# Nanobody variants against a Pseudomonadota toxin

The target was a toxin from Pseudomonadota, or possibly one domain of it: MKAFVFSPAAEEDLDSIWDYAVENWGQRQAERYIRMIQDTVIGLTDGTQPSQSAQHVRSGYRKVLVGTHVIFFKEDEHLIDLIRILHQRMDPSYHLNEH

The starting binder was a nanobody (VHH): EVQLVESGGGLVQPGGSLTLSCAASGFSIGFNTMAWYRQAPGKKRELVAGIFLSGRTDYMDSVKGRFTISRDNAKNSVYLQMNSLRAEDTAVYYCAAKPLGKSGGYEYWGQGTLVTVSS

Backbone model:
């Protein structure tokens, strides 16, 4: 099982997702949504979660859809580096430079 | 079922070093801000060091340069390396976790581990 780490921007993305989810769906649904994201990240660490290349956005990047968000990450033999968690309608080229 | 279990406390001479460990179960620390607090007899519990999801750290002034907080999300553990220990560092040290989205404070706490620094 690989280690994982959130970039500062990805941490901020999670905070924003939580705030939006609580405001629009309530706390219980926000907790469910965040747990779905957590489960996806855990699945990346143990190889059970499929992902796609995002090299068209940034060389070496991968992506995975969870709910209405896309997790952008880098991966090596030992580490999953979670770069951003962006709404699926956001332009990733623009937002990945804010890392 | 959520548990934080501290270990590594003990008696140490001034100037010595000690490593505290905090093992978490029932949740993933990778989605939590983690911290070490301490409480000396007759004093209020105080934040010693914190580590964010990103690995950014924050320290109380009196321990900067002497203490290092770290996390290992794969082992679900948090550590506090304490160097150049002083008598005033004597306290019970607590591991604490703040889940994403919680305001106001840390929700989960360990039982504590005693660190005694005596000359």
């Amino acid at each position: 099982m690989k280690a994982f780490v959130f970039s500062p921007a990805a941490e901020e993305d999670l905070d924003s997702i939580w705030d939006y989810a609580v405001e629009n769906w309530g706390q219980r649904q926000a907790e469910r949504y965040i747990r779905m994201i957590q489960d996806t990240v855990i699945g990346l660490t143990d190889g059970t979660q499929p992902s796609q290349s995002a090299q068209h956005v940034r060389s070496g990047y991968r992506k995975v859809l969870v709910g209405t968000h896309v997790i952008f990450f880098k991966e090596d033999e030992h580490l999953i580096d979670l770069i951003r968690i962006l709404h699926q309608r956001m332009d990733p080229s623009y937002h990945l430079n804010e890392h | 079922e959520v548990q934080l279990v501290e270990s590594g406390g003990g008696l140490v001479q001034p100037g010595g070093s000690l490593t505290l460990s905090c093992a978490a179960s029932g949740f993933s620390i990778g989605f939590n801000t983690m911290a070490w607090y301490r409480q000396a007899p007759g004093k209020k519990r105080e934040l010693v060091a914190g580590i964010f999801l990103s690995g950014r750290t924050d320290y109380m002034d009196s321990v900067k340069g002497r203490f290092t907080i770290s996390r290992d999300n794969a082992k679900n553990s948090v550590y506090l390396q304490m160097n150049s220990l002083r008598a005033e560092d004597t306290a019970v040290y607590y591991c604490a976790a703040k889940p994403l989205g919680k305001s106001g404070g840390y929700e989960y706490w360990g039982q504590g581990t005693l660190v005694t620094v005596s000359s």

The site spanned a target strand (Phe4 to Phe6) and neighbouring helices. In the starting binder, Phe31 of CDR1 lay in a largely hydrophobic patch, while Leu53 and Ser54 of CDR2 met the target around Glu11. Leu100 and Gly101 of CDR3 reached target Leu14, Trp18 and Ile34, and framework Asn73 hydrogen-bonded to the backbone of target Phe4. Numbering is sequential along each chain and follows no antibody scheme.

All structures and binding effects were model predictions, and experiments might show otherwise. Each candidate was made from, and compared with, the best design so far, called the template.

Candidate 1. Serine 54 was changed to lysine. The serine had rested against target Pro8 and formed backbone and side-chain hydrogen bonds to Glu11. At first look, the change seemed to hurt predicted binding severely. No reliable pose emerged. Although lysine complements glutamate in charge, it was probably too long to replace a close hydroxyl contact.

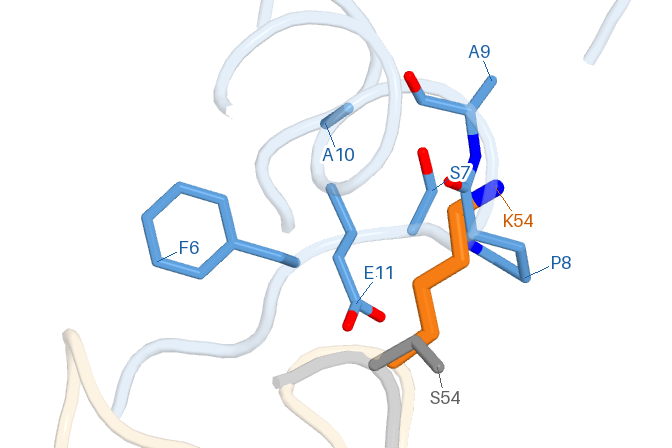
Serine 54 (gray) to lysine (orange), laid onto the template's pose, with target residues including Pro8 and Glu11 in blue. Each close-up shows one of several predicted models, with close polar atoms joined by dashes; the text counts only contacts that most of the models share.

Candidate 2. Phenylalanine 31, which had contacted target Phe4, Phe6, Gln38, Val41 and Ile42, was changed to threonine. All told, this variant was predicted to bind far more weakly. It could not be placed with confidence. A small, partly polar side chain probably could not span the patch between strand and helix.

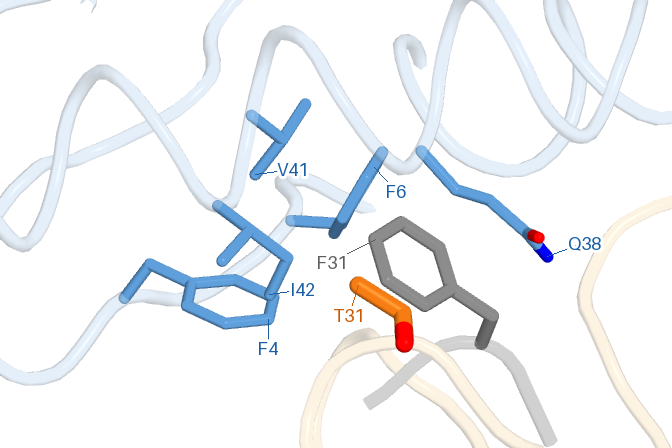
Phenylalanine 31 to threonine, with target Phe4, Phe6, Gln38, Val41 and Ile42.

Candidate 3. Serine 54, the partner of target Pro8 and Glu11, was changed to arginine. The likely reading was a large loss in computed affinity. The binding geometry was uncertain, as with lysine, suggesting that a long cationic side chain did not fit here despite the nearby acid.

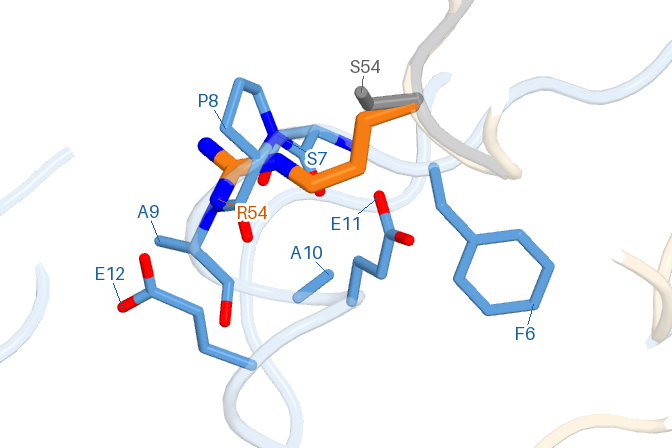
Serine 54 to arginine, laid onto the template's pose, with target Phe6 through Glu12.

Candidate 4. Phenylalanine 31 was changed to histidine, replacing the ring that lay among target Phe4, Phe6, Gln38, Val41 and Ile42. The change appeared to damage modelled binding badly, and no dependable pose was obtained. Histidine is aromatic but smaller and more polar, so a ring alone seemed insufficient for this patch.

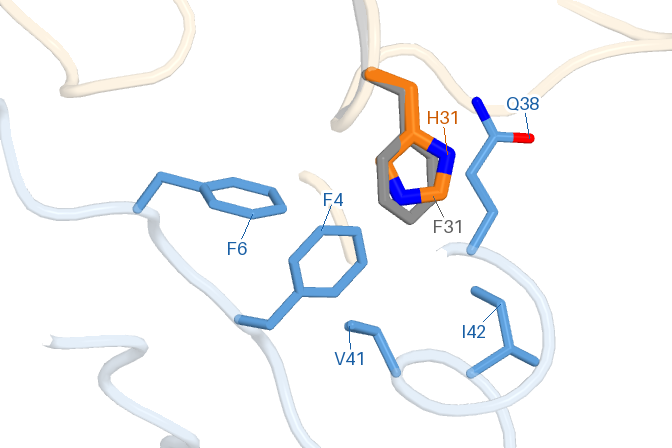
Phenylalanine 31 to histidine, laid onto the template's pose, with target Phe4, Phe6, Gln38, Val41 and Ile42.

Candidate 5. Leucine 53, which had leaned on target Phe6 and Glu11, was changed to histidine. Overall, the variant was predicted to bind more weakly. Its position on the target was unresolved. The polar imidazole may have been a poorer partner than leucine for the Phe6 ring.

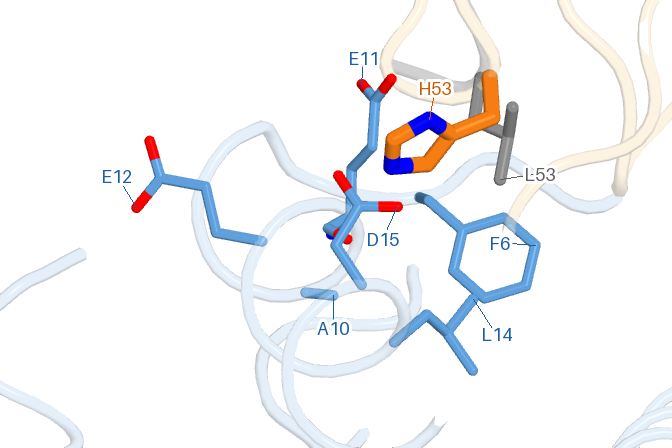
Leucine 53 to histidine, laid onto the template's pose, with target residues including Phe6, Glu11 and Leu14.

Candidate 6. Leucine 100 in CDR3, which had touched target Leu14 and Ile34, was changed to proline. The prediction read as a probable gain in affinity, and this candidate became the template. Proline kept the Leu14 contact and made a backbone hydrogen bond to target Trp18. Binder Gly101 and Lys102 gained backbone hydrogen bonds to target Asp15 and Asp19, respectively, while contacts with target Ile34 and Ile42 lapsed. Proline restricts the backbone and may have held the loop in a shape suited to the helix.

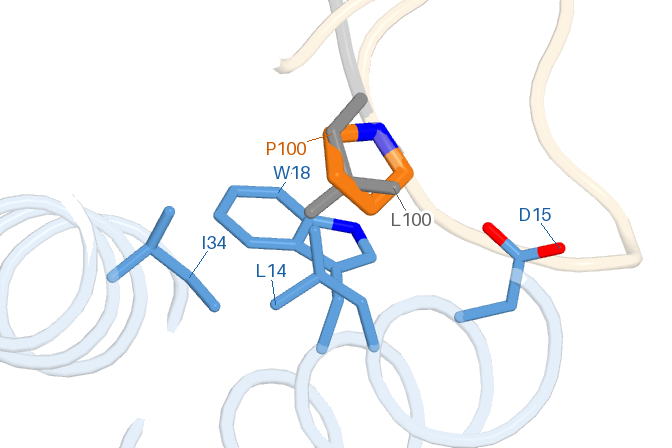
Leucine 100 to proline, with target Leu14, Asp15, Trp18 and Ile34.

Candidate 7. Phenylalanine 52 in CDR2, which lay against target Glu11 in the template, was changed to glycine. The change seemed neutral for predicted binding and was not kept. Glycine only grazed Glu11, but the binder's Leu53 backbone and Ser54 side chain gained hydrogen bonds to it. Binder Glu107 also came near the like-charged target Glu31. These gains and losses may have cancelled.

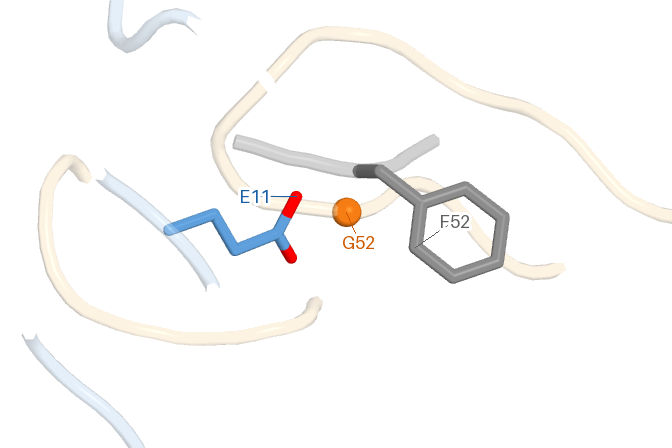
Phenylalanine 52 to glycine, with target Glu11.

Candidate 8. Glycine 101, whose backbone had hydrogen-bonded to target Asp15, was changed to leucine. On balance, the variant was expected to bind far more weakly. Leucine contacted target Trp18, Glu31 and Ile34, and binder Phe31 regained target Ile42, but the loop's backbone bonds to Asp15 and Asp19 disappeared. Making room for the side chain probably displaced CDR3, at a cost the added packing did not repay.

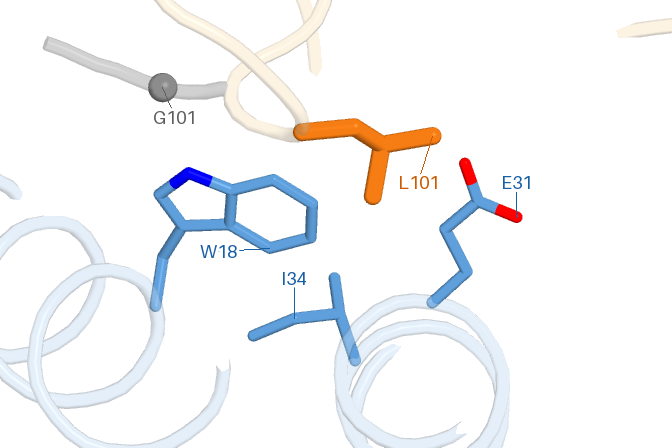
Glycine 101 to leucine, with the template laid onto the new pose beside target Trp18, Glu31 and Ile34.

Candidate 9. Glycine 55 in CDR2, which had no consistent target contact, was changed to arginine. The result was probably a gain in computed affinity, and the change joined Pro100 in the template. Arginine lay against target Val5, binder Phe31 recovered target Ile42, and the Ser54 side chain regained its hydrogen bond to target Glu11. No salt bridge appeared for the arginine, so any direct benefit probably came from packing along the strand.

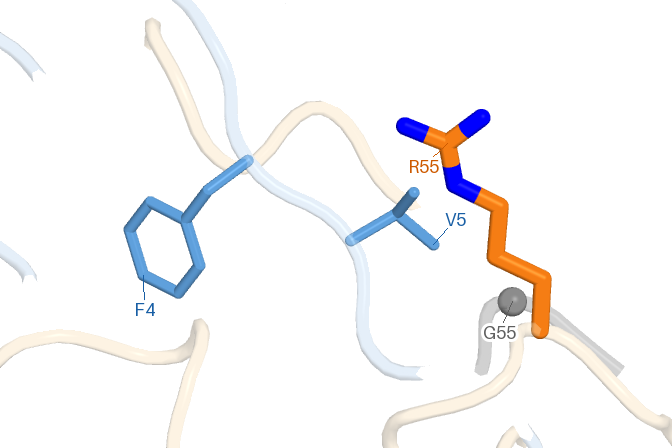
Glycine 55 to arginine, with target Phe4 and Val5.

Candidate 10. Phenylalanine 52, still resting on target Glu11, was changed to aspartate. On inspection, this seemed to hurt predicted binding. Aspartate stayed against Glu11, bringing two negative charges together, while binder Arg56 gained a contact with target Pro8. Because glycine had been tolerated here, repulsion was a likelier cause than loss of the ring.

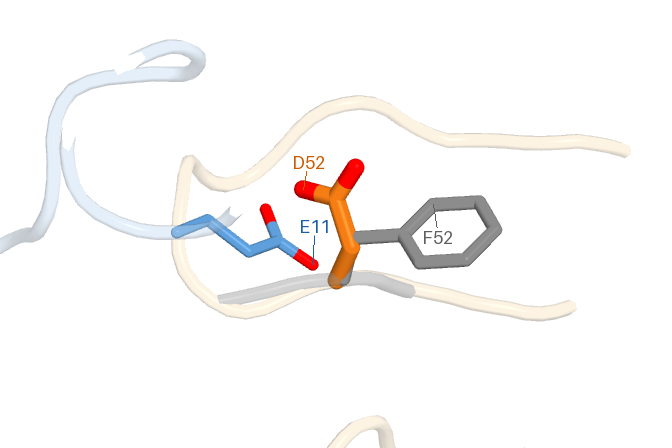
Phenylalanine 52 to aspartate, with target Glu11.

Candidate 11. Phenylalanine 31, in contact with target Phe4, Phe6, Gln38, Val41 and Ile42, was changed to isoleucine. All told, the variant bound far more weakly in the model. Isoleucine touched only target Leu14 and Gln38, although binder Asn73 now met target Phe4. Together with threonine and histidine, this suggested that the patch required both the shape and the nonpolar character of a phenyl ring.

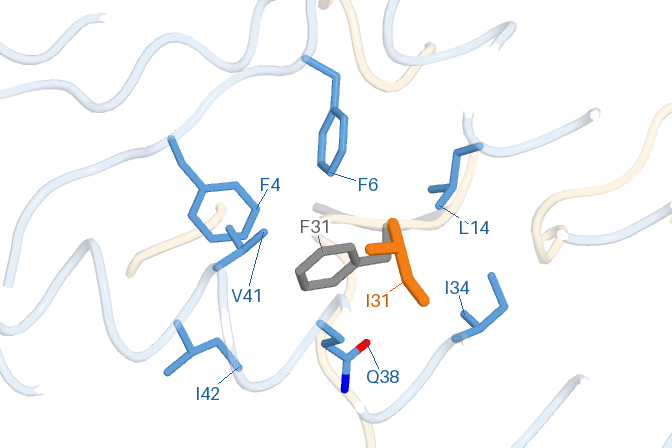
Phenylalanine 31 to isoleucine, with target residues including Phe4, Phe6, Leu14 and Gln38.

Candidate 12. Proline 100, which sat against target Leu14, was changed to glutamate. The prediction pointed to a large loss in affinity and gave no trustworthy pose. Glutamate presumably released the backbone restraint while placing a charge beside a hydrophobic residue on an already acidic helix.

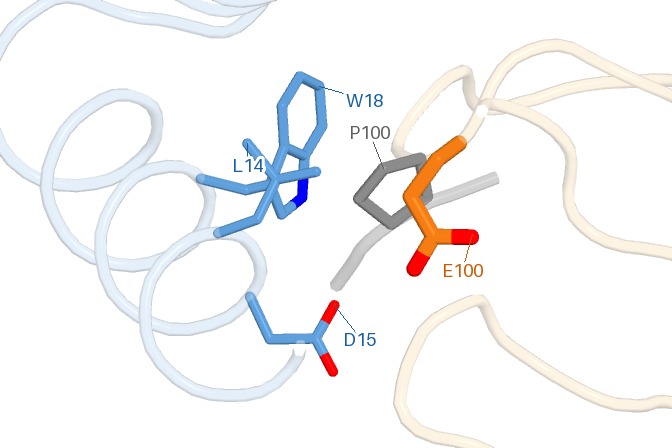
Proline 100 to glutamate, with target Leu14, Asp15 and Trp18.

Candidate 13. Lysine 102 in CDR3 was changed to glycine. The lysine had formed a salt bridge with target Glu12, lain along Asp15 and made a backbone hydrogen bond to Asp19. The change appeared to weaken modelled binding. Only the backbone bond survived, which suggested that the long, positive side chain had contributed against this acidic surface.

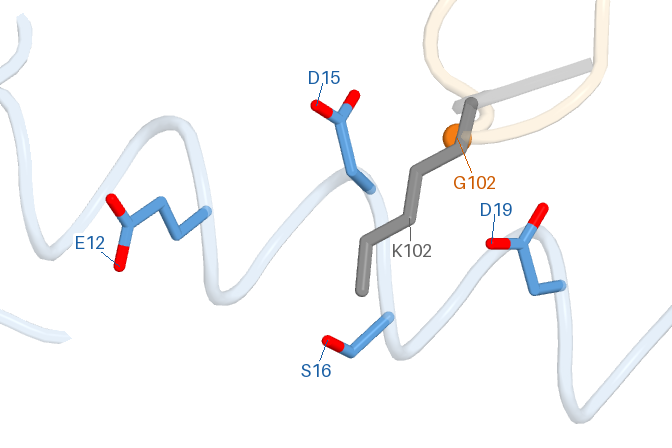
Lysine 102 to glycine, with target Glu12, Asp15, Ser16 and Asp19.

Candidate 14. Proline 100, the neighbour of target Leu14, was changed to aspartate. Taken as a whole, the variant was predicted to bind much more weakly. The model did not settle on a clear arrangement. The shorter acid fared like glutamate, pointing to charge or lost rigidity more than to side-chain length.

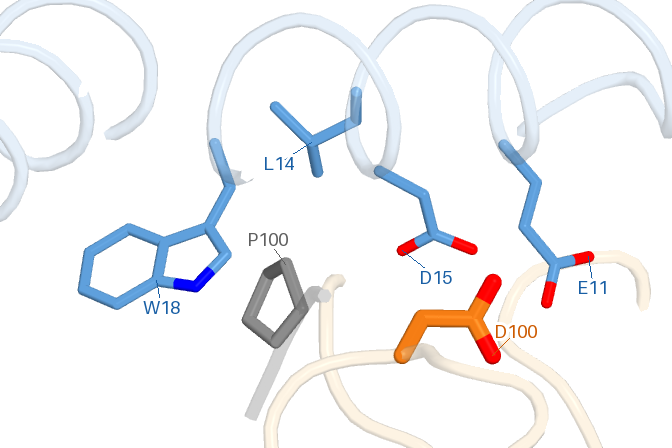
Proline 100 to aspartate, laid onto the template's pose, with target Glu11, Leu14, Asp15 and Trp18.

Candidate 15. Leucine 53, which contacted target Phe6 and Glu11, was changed to tyrosine. The likely outcome was a steep drop in computed affinity. Tyrosine retained both contacts and added target Leu14, so the contacts did not explain the result. As with histidine, a rigid ring carrying a polar group may have fitted poorly.

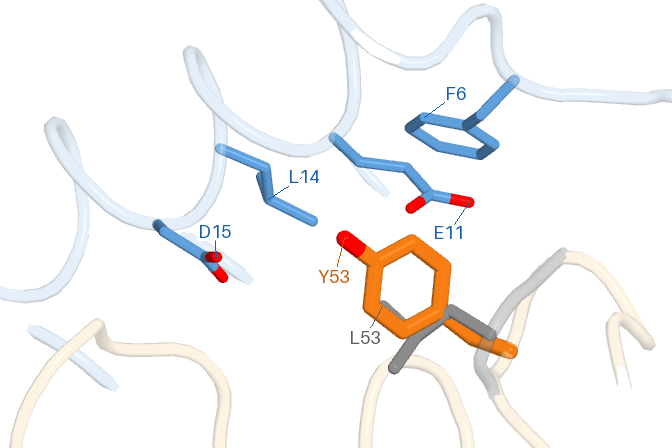
Leucine 53 to tyrosine, with the template laid onto the new pose beside target Phe6, Glu11, Leu14 and Asp15.

Candidate 16. Glycine 104 in CDR3, which had made no stable contact with the target, was changed to arginine. This seemed to help predicted binding, and the candidate became the template. Arginine lay against target Trp18. A guanidinium group can stack on an indole ring in a cation–π interaction, which plausibly accounted for the gain.

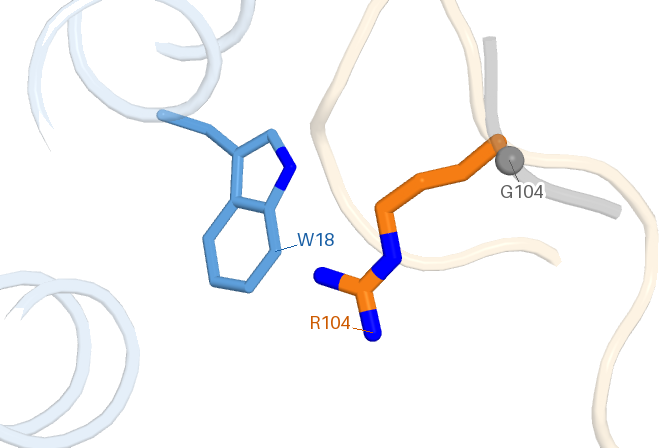
Glycine 104 to arginine, with target Trp18.

Candidate 17. Arginine 55, which rested on target Val5, was changed back to glycine. Overall, the variant was predicted to bind about as well as the template, which kept its arginine. The Val5 contact vanished, and target Glu11 lost its contact with binder Phe52 and its bond to the Ser54 side chain. These losses did not explain the neutral result. The earlier benefit of Arg55 may have mattered less once Arg104 was present.

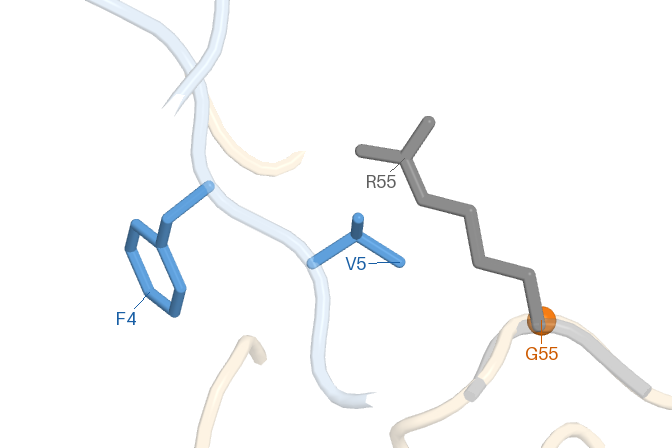
Arginine 55 to glycine, with target Phe4 and Val5.

Candidate 18. Arginine 104, which lay on target Trp18, was changed to methionine. The prediction read as a probable loss in affinity. Methionine still touched Trp18, so contact alone seemed insufficient, consistent with a role for arginine's charge or its flat guanidinium group.

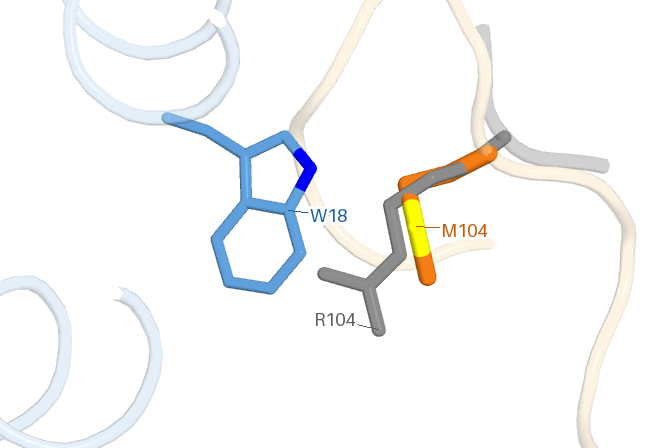
Arginine 104 to methionine, with target Trp18.

The best design was candidate 16, which combined leucine 100 to proline, glycine 55 to arginine and glycine 104 to arginine. It was predicted to bind far better than the starting design, and its interface was modelled with confidence.

Its sequence was: EVQLVESGGGLVQPGGSLTLSCAASGFSIGFNTMAWYRQAPGKKRELVAGIFLSRRTDYMDSVKGRFTISRDNAKNSVYLQMNSLRAEDTAVYYCAAKPPGKSRGYEYWGQGTLVTVSS

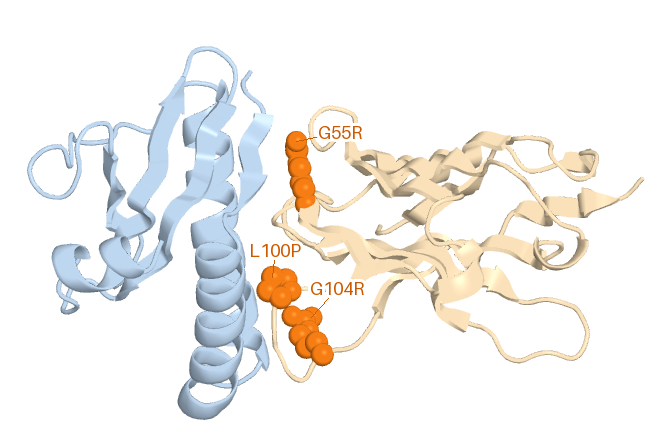
The final complex, with the target pale blue, the binder pale orange and the side chains that differ from the start as orange spheres.

The predictions favored a binder that covered the target's hydrophobic patch and followed its acidic helix. Binder Phe31 carried the patch around target Phe4, Phe6, Val41 and Ile42, and neither threonine, histidine nor isoleucine could replace it. In CDR2, they favored aliphatic Leu53 over polar rings, and small, hydrogen-bonding Ser54 over long cations. Position 52 tolerated loss of its ring but not an acid beside target Glu11, while arginine at 55 helped in one background and was dispensable in another.

In CDR3, the predictions favored proline at 100 against target Leu14 and glycine at 101 for a close backbone approach to Asp15. They also favored long, positive side chains at 102 and 104, with lysine facing target Glu12 and arginine on Trp18. The changes to avoid in this loop were acids at 100, bulk at 101 and loss of either positive side chain.